A minibinder against a GIY-YIG domain-containing protein

The starting design was a 79-residue minibinder, modelled with three strands and parts of two helices lying against a GIY-YIG domain-containing protein from an unclassified Aquimarina. All structures and effects on binding were computed, and none was measured.

Target sequence: MLSKLKKAVDNKGVYDLIIKNADDLEQAYVGQSKNIFKRMQRHFGKSGKLKSAQEVIQGVTHKMAGSTKAEREIYEQFIIAEKYGGVIKDKSIFKKLLNKVNPVGGRYDLNSVGGLRKFKQKAREIAEKYNLPKEYQQINLN

Starting binder sequence: VSEADLLIAILPLPDSTTSDVFVIVLNLDDIEDSAGATMSLEEAERFLRRLLRRERRPESRRNIRKAIRRVRRRQRELQ

This is the structural model for those sequences.
């Protein structure tokens, strides 16, 4: 049945998902991959981070053809910070955001005003380069 | 316990000037038998309705109907 559906082959970029778990709780997950389709198979598979999801209620994919891993990690972090209101330093946010690690790691000091400003400037440069959204409204999950 | 055999993601491309979506159908019984494709919203609705006609498992049918509603909502948002 599904074998007739054409498989995606060129989907390097960033994905941004809202899932619903078995307790009807909405949770977000943002990720990057050189092959988003393959990454989704791993996420929802038996050992994946999203194995407990009952529904994907919302999502977007940002294609970044020719991007480096570093560029995708910066934009991934930008969505986490701007749309979901999180830099991963406060465990209270983890109930709604499934990301447990900052994609950019220690390359930016996301806890200082200057470090955060440098990060956002770079993220907006990347957004311009790949024709991606440069602004997000923060959303609240149930 | 309610267990869906199919999980469907409808992923708009908001950085695009088109109404295309990345449609992913995950076969939770056999994840390697999953599929995905970029298509228009009109194509996505036709595909999902065809999939619904062949699917017999109640929770999978519910997920397909929910995905159709998401496609139609996106179509209305773009009018």
């Amino acid at each position: 049945m599904l074998s007739k559906l054409k498989k995606a082959v060129d989907n390097k970029g960033v994905y941004d998902l809202i899932i619903k778990n078995a307790d009807d709780l909405e949770q977000a997950y943002v990720g990057q991959s050189k092959n988003i389709f393959k990454r989704m198979q791993r996420h929802f598979g038996k050992s994946g981070k999203l194995k407990s999801a009952q529904e994907v209620i919302q999502g977007v994919t940002h294609k970044m053809a020719g991007s480096t891993k570093a560029e995708r990690e910066i934009y991934e972090q930008f969505i986490i910070a701007e749309k979901y209101g999180g830099v991963i330093k406060d465990k209270s946010i983890f109930k709604k955001l499934l990301n447990k690690v900052n994609p950019v790691g220690g390359r930016y000091d996301l806890n200082s005003v200057g470090g955060l400003r440098k990060f956002k400037q770079k993220a907006r440069e990347i957004a311009e380069k790949y024709n991606l959204p440069k602004e997000y409204q923060q959303i609240n999950l149930n | 316990v309610s267990e869906a055999d199919l999980l469907i993601a409808i992923l708009p491309l908001p950085d695009s000037t088109t109404s295309d979506v990345f449609v992913i159908v995950l076969n939770l019984d056999d994840i390697e038998d999953s599929a995905g494709a970029t298509m228009s919203l009109e194509e996505a609705e036709r595909f999902l309705r065809r999939l619904l006609r062949r699917e017999r498992r109640p929770e999978s049918r519910r997920n397909i109907r929910k995905a159709i509603r998401r496609v139609r909502r996106r179509q209305r948002e773009l009018q």

The binder's first strand ran alongside a target strand, with a backbone hydrogen bond from binder P12 to target T61. From the second strand, F22, I24 and L26 faced the target helix bearing F37, M40 and F44. The third strand and first helix met the target's N-terminal M1, L2 and L5, while K66 and R70 on the second helix formed salt bridges with target E55.

Step 1. As a variant of the starting design, A9M/R70K was predicted to be a stronger binder. On the first strand, A9 had touched only target V56, whereas methionine also reached M40 and F44. K70 kept the hydrogen bond to the target V56 backbone but gave up the E55 salt bridge, and some nearby packing was lost. Fuller coverage of the hydrophobic patch was a plausible source of the gain, though neither mutation was tested alone. Both were carried forward as the running best.

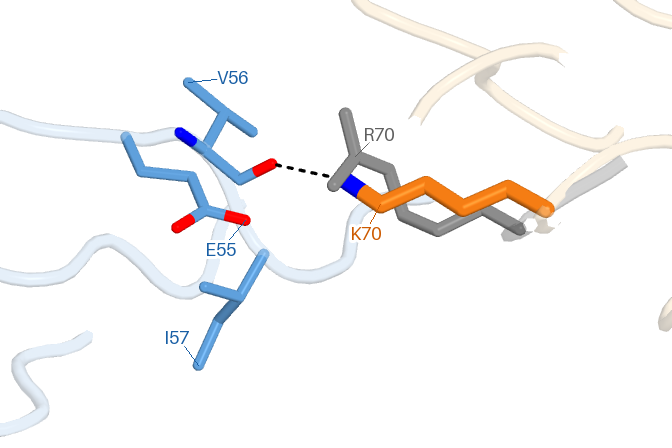
R70K with target E55, V56 and I57, showing the old side chain in gray, the new one in orange and target residues in blue. Here and below, any dashes link polar atoms that lie close in one sampled model; the text goes by what most predictions agree on, which may be fewer bonds.

Step 2. When it came to L11V, predicted binding got much worse. This first-strand leucine had rested against target G59 and T61, and with valine the binder could not be placed reliably. Glycine offers no side chain to pack against, so the reach of leucine may have been needed there. The mutation was dropped.

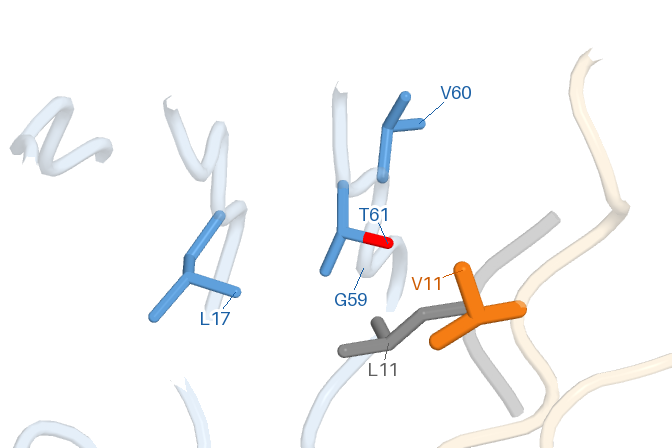
L11V with target L17, G59, V60 and T61.

Step 3. The computed effect of L26A on binding was strongly unfavorable. L26, on the second strand, had covered Q41 and F44 of the target helix, and the alanine variant gave no dependable model of the complex. A methyl group was probably too small to replace that packing on an aromatic ring, and leucine stayed.

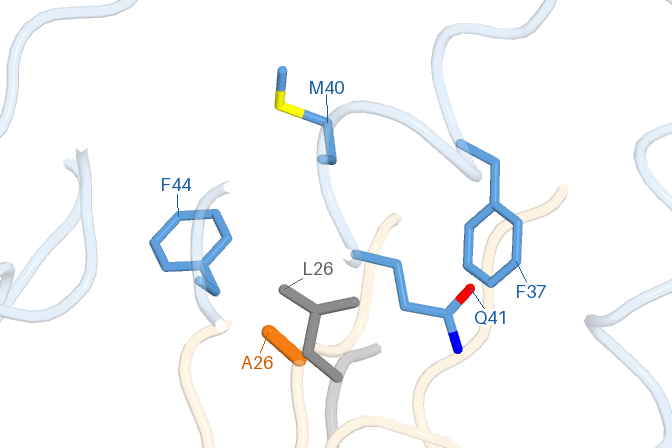
L26A beside target F37, M40, Q41 and F44.

Step 4. Compared with the running best, P14F/A35R was a far weaker binder in the prediction. P14 had touched target V60; phenylalanine instead met H62, L132 and P133 and made a backbone hydrogen bond with T61, while binder D15 lost target L132. On the third strand, R35 kept target L2 and L5 and added K7. Placing a positive charge among leucines and beside a lysine may have been costly, but the two mutations could not be judged separately. The pair was discarded.

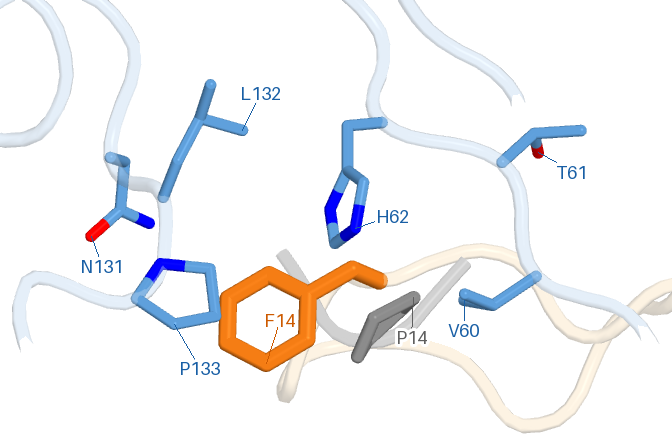
P14F with target V60, T61, H62, N131, L132 and P133.

Step 5. With I24V, modelled binding got much worse. The second-strand isoleucine had spanned target F37 and M40, whereas valine reached only F37. These side chains differ by a single carbon, so the large penalty suggested a close fit against the target helix that left little tolerance for a gap. I24 was retained.

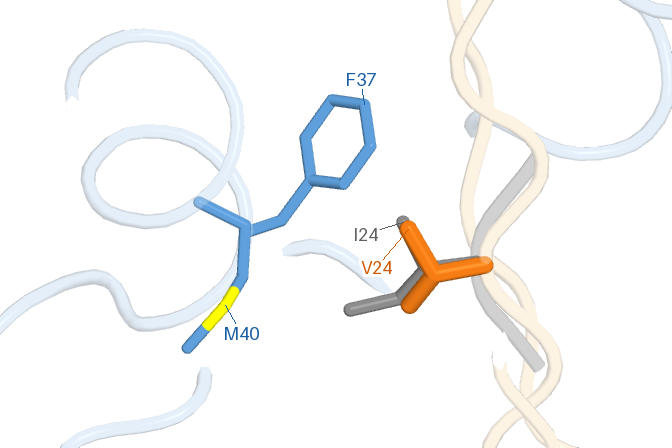
I24V against target F37 and M40.

Step 6. For I31V/K70Y, the predicted effect was strongly unfavorable. In the binder loop, V31 preserved the backbone hydrogen bond to target Q41 but lost the packing that isoleucine had added. Tyrosine at binder position 70 lost the hydrogen bond to the target V56 backbone and found no lasting partner. Either loss could have mattered, and neither mutation was kept.

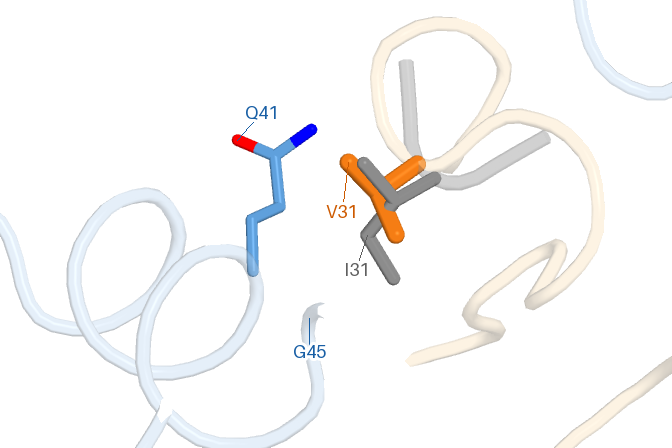
I31V near target Q41 and G45.

Step 7. The P14L/F22G variant was computed to be a much weaker binder than the running best. Binder P14 had lain on target V60, and F22 on target N11 and I36; after the change, no convincing binding mode emerged. Glycine removes the aromatic surface and tends to destabilize a strand, which made F22G a reasonable suspect, although it was not isolated. Both mutations were dropped.

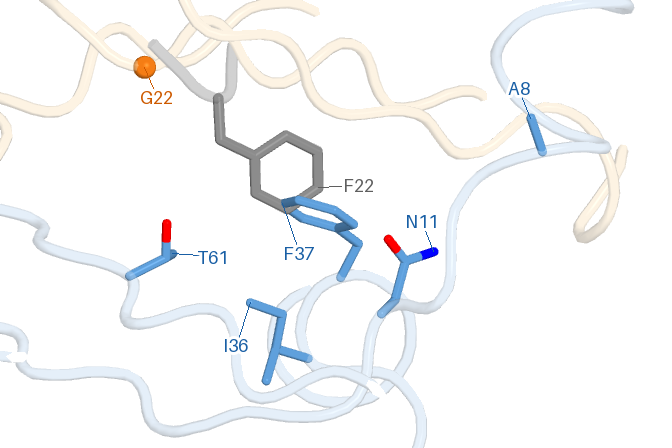
F22G among target A8, N11, I36, F37 and T61.

Step 8. As for G36L, predicted binding fell sharply. This third-strand glycine had only grazed target L5, K6, K7 and F37, yet leucine left the binder without a reliable placement. The sparse contacts may have marked a close backbone approach with no room for a bulky side chain. Glycine remained.

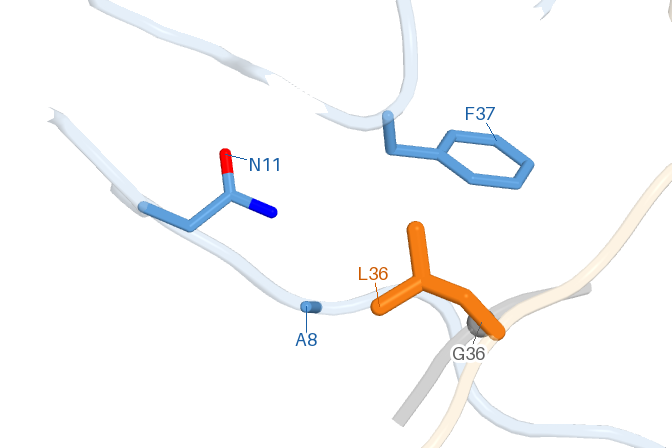
G36L with target A8, N11 and F37.

Step 9. The modelled effect of P12V on binding was favorable. Proline had made a backbone hydrogen bond with target T61, and valine paired with both G59 and T61. Proline has no amide hydrogen to donate, so a strand-favoring residue that has one probably completed the pairing. Binder M9 also picked up target L17, and binder F22 picked up T61. P12V joined the running best.

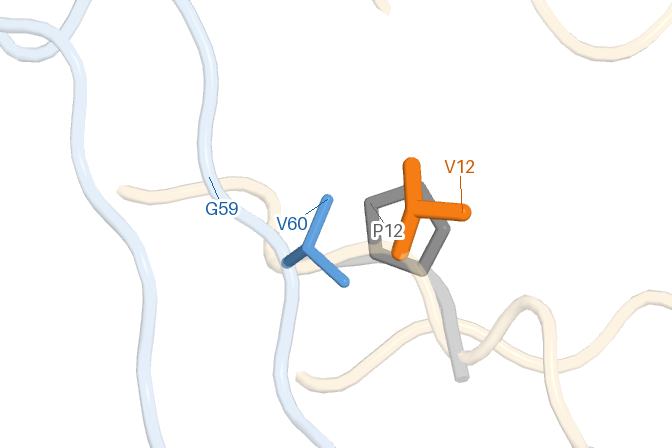
P12V alongside target G59 and V60.

Step 10. As a variant of the new running best, K66N was predicted to bind about equally well. The lysine on the second helix had formed a salt bridge with target E55 while sitting near the like charge of target K20. Asparagine only brushed E55, so losing an attraction and a repulsion together may have evened out. Binder R50 gained a contact with target M1, but the mutation was not adopted.

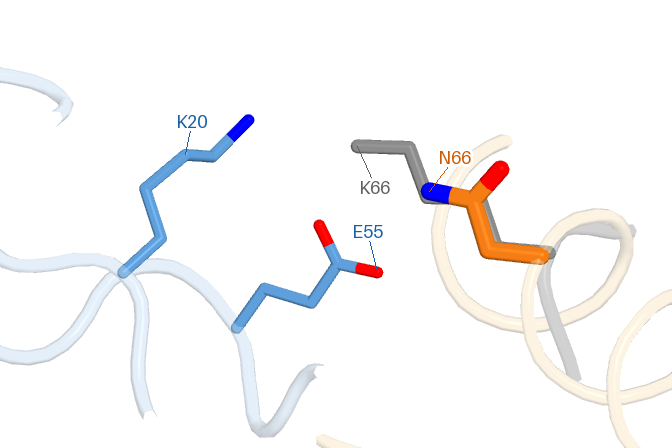
K66N with target K20 and E55.

Step 11. With G36S/K66A, computed binding stayed about where it was. G36 had by now made a backbone hydrogen bond with target A8, which serine exchanged for packing on F37. A66 shed both the E55 salt bridge and the proximity to K20. Barring compensation between the two, position 36 seemed to accept a small side chain where leucine had fared badly. The running best was unchanged.

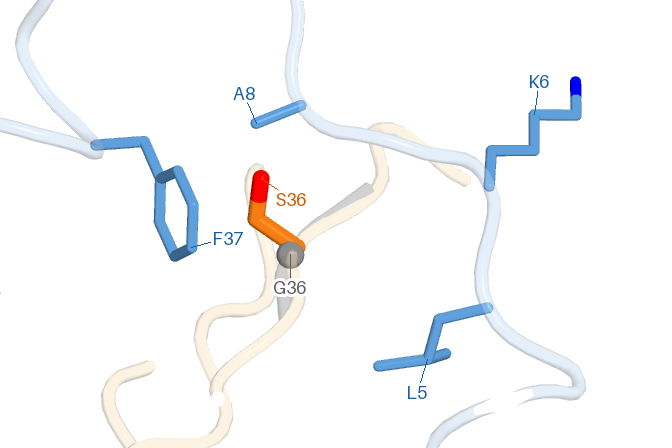
G36S beside target L5, K6, A8 and F37.

Step 12. The predicted effect of K66R was essentially null. Arginine kept the salt bridge to target E55 and added packing against it, but remained close to K20. With lysine, asparagine and arginine all performing similarly, this position appeared to contribute little on balance, and K66 stayed.

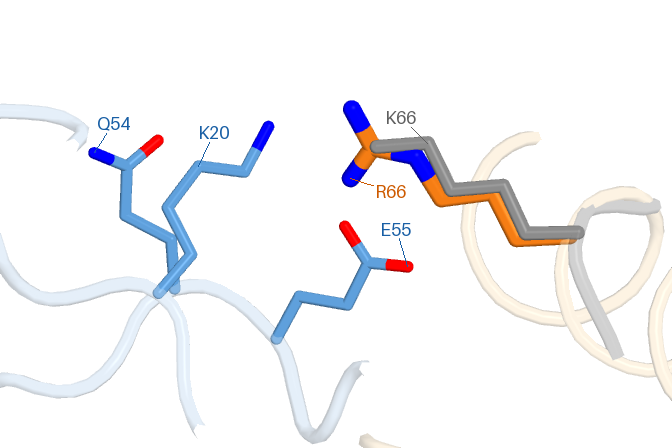
K66R near target K20, Q54 and E55.

Step 13. The A35I variant was modelled as about as effective a binder as the running best. Isoleucine lay on target L5 just as alanine had, and binder M9 lost its contact with target L17. The extra hydrophobic bulk on the third strand found no new partner, which probably explained the flat result. It was not carried forward.

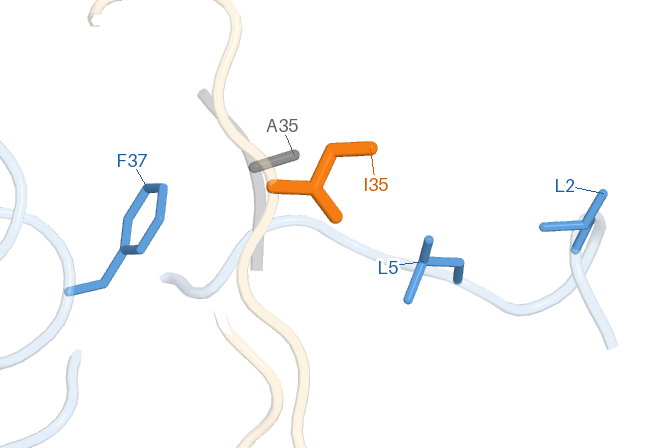
A35I with target L2, L5 and F37.

Step 14. When it came to L11V/K66R, predicted binding got much worse. V11 touched target G59, V60 and T61, and R66 held the E55 salt bridge. However, binder L13 and F22 both lost target T61, and target M40 traded binder I24 for L26. Since K66R alone had been neutral and L11V had already been damaging, the valine was the likely cause, perhaps by disturbing its neighbors' packing. The pair was rejected.

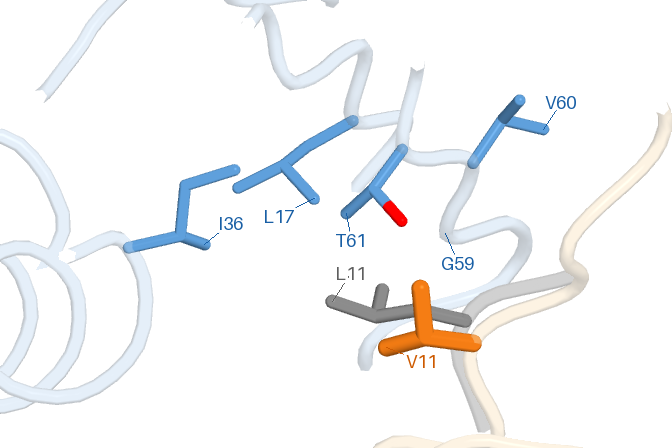
L11V among target L17, I36, G59, V60 and T61.

Step 15. For P14F alone, the computed effect on binding was favorable. Proline had rested on target V60 and H62, but now the binder shifted, and the F14 backbone paired with G59 and T61, as V12 had before. Binder L11 moved onto target M40, F44 and V56, while M9 left L17 and M40, and L7 left F44. The strand had apparently slid by two residues, so the gain may have owed more to a freed backbone amide and a new register than to the ring. The poor result in step 4 could have reflected either A35R or the absence of V12. P14F was kept.

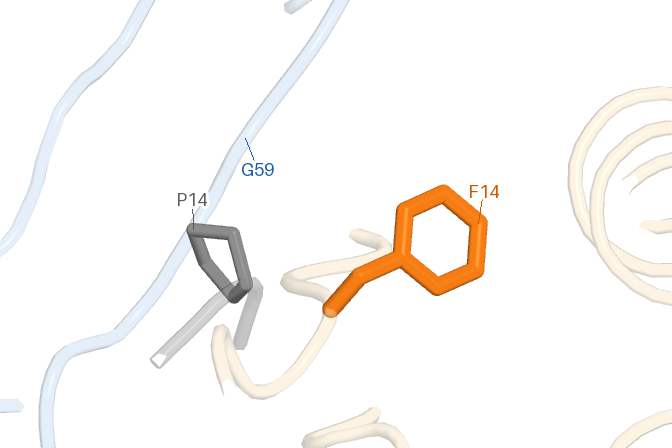
P14F with target G59, the old binder laid onto the new pose.

Step 16. As a variant of that running best, V25F was predicted to be a comparable binder. The second-strand valine had touched target L2, and phenylalanine extended to L5 as well. Binder F47 gained target L2, and R50 replaced R54 against target M1. The added contacts brought no evident benefit, for reasons the structure did not reveal, and V25 stayed.

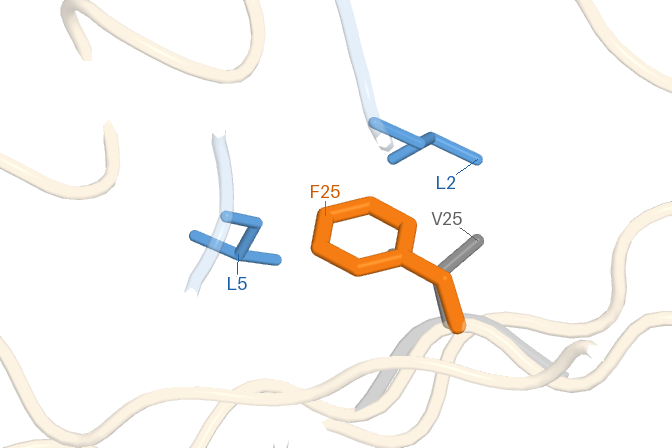
V25F against target L2 and L5.

The best design overall came from step 15 and carried A9M/P12V/P14F/R70K. It was predicted to bind far better than the starting design, and its interface was modelled with confidence.

Final binder sequence: VSEADLLIMILVLFDSTTSDVFVIVLNLDDIEDSAGATMSLEEAERFLRRLLRRERRPESRRNIRKAIRKVRRRQRELQ

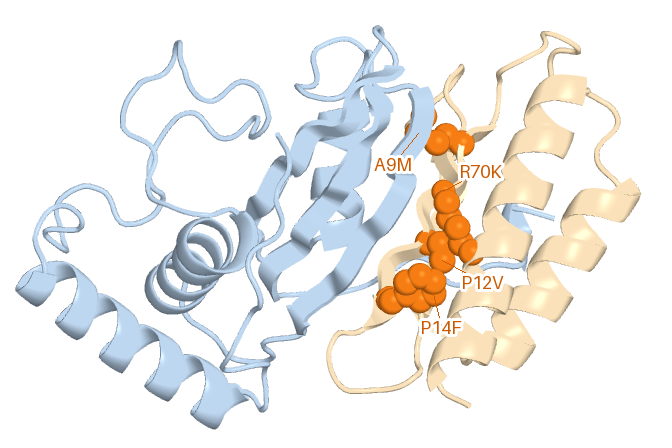
The whole final complex, with the target in pale blue, the binder in pale orange and side chains that differ from the start as orange spheres.

Against this target, the predictions favored a binder strand able to pair its backbone with target G59 and T61, with valine and phenylalanine in place of the prolines at positions 12 and 14. In the final arrangement, binder F14 made that pairing, L13 packed over it, and S16 extended the hydrogen bonding at target T61 and H62. They also favored sizeable hydrophobic side chains over target F37, M40, F44 and V56, supplied by binder M9, L11, F22, I24 and L26. At the margins, binder I31 held target Q41, and the long, positive K70 reached target E55 and the V56 backbone, though neither position was tested alone.

The changes to avoid, by these predictions, were shortening binder L11, I24 or L26 and putting bulk at position 36, where glycine or serine suited. Removing the F22 ring and placing arginine at 35 were suspect too, on the weaker evidence of paired mutations. Binder position 66 was permissive, and larger hydrophobic residues at 25 or 35, facing the target's N-terminus, brought no predicted gain in binding.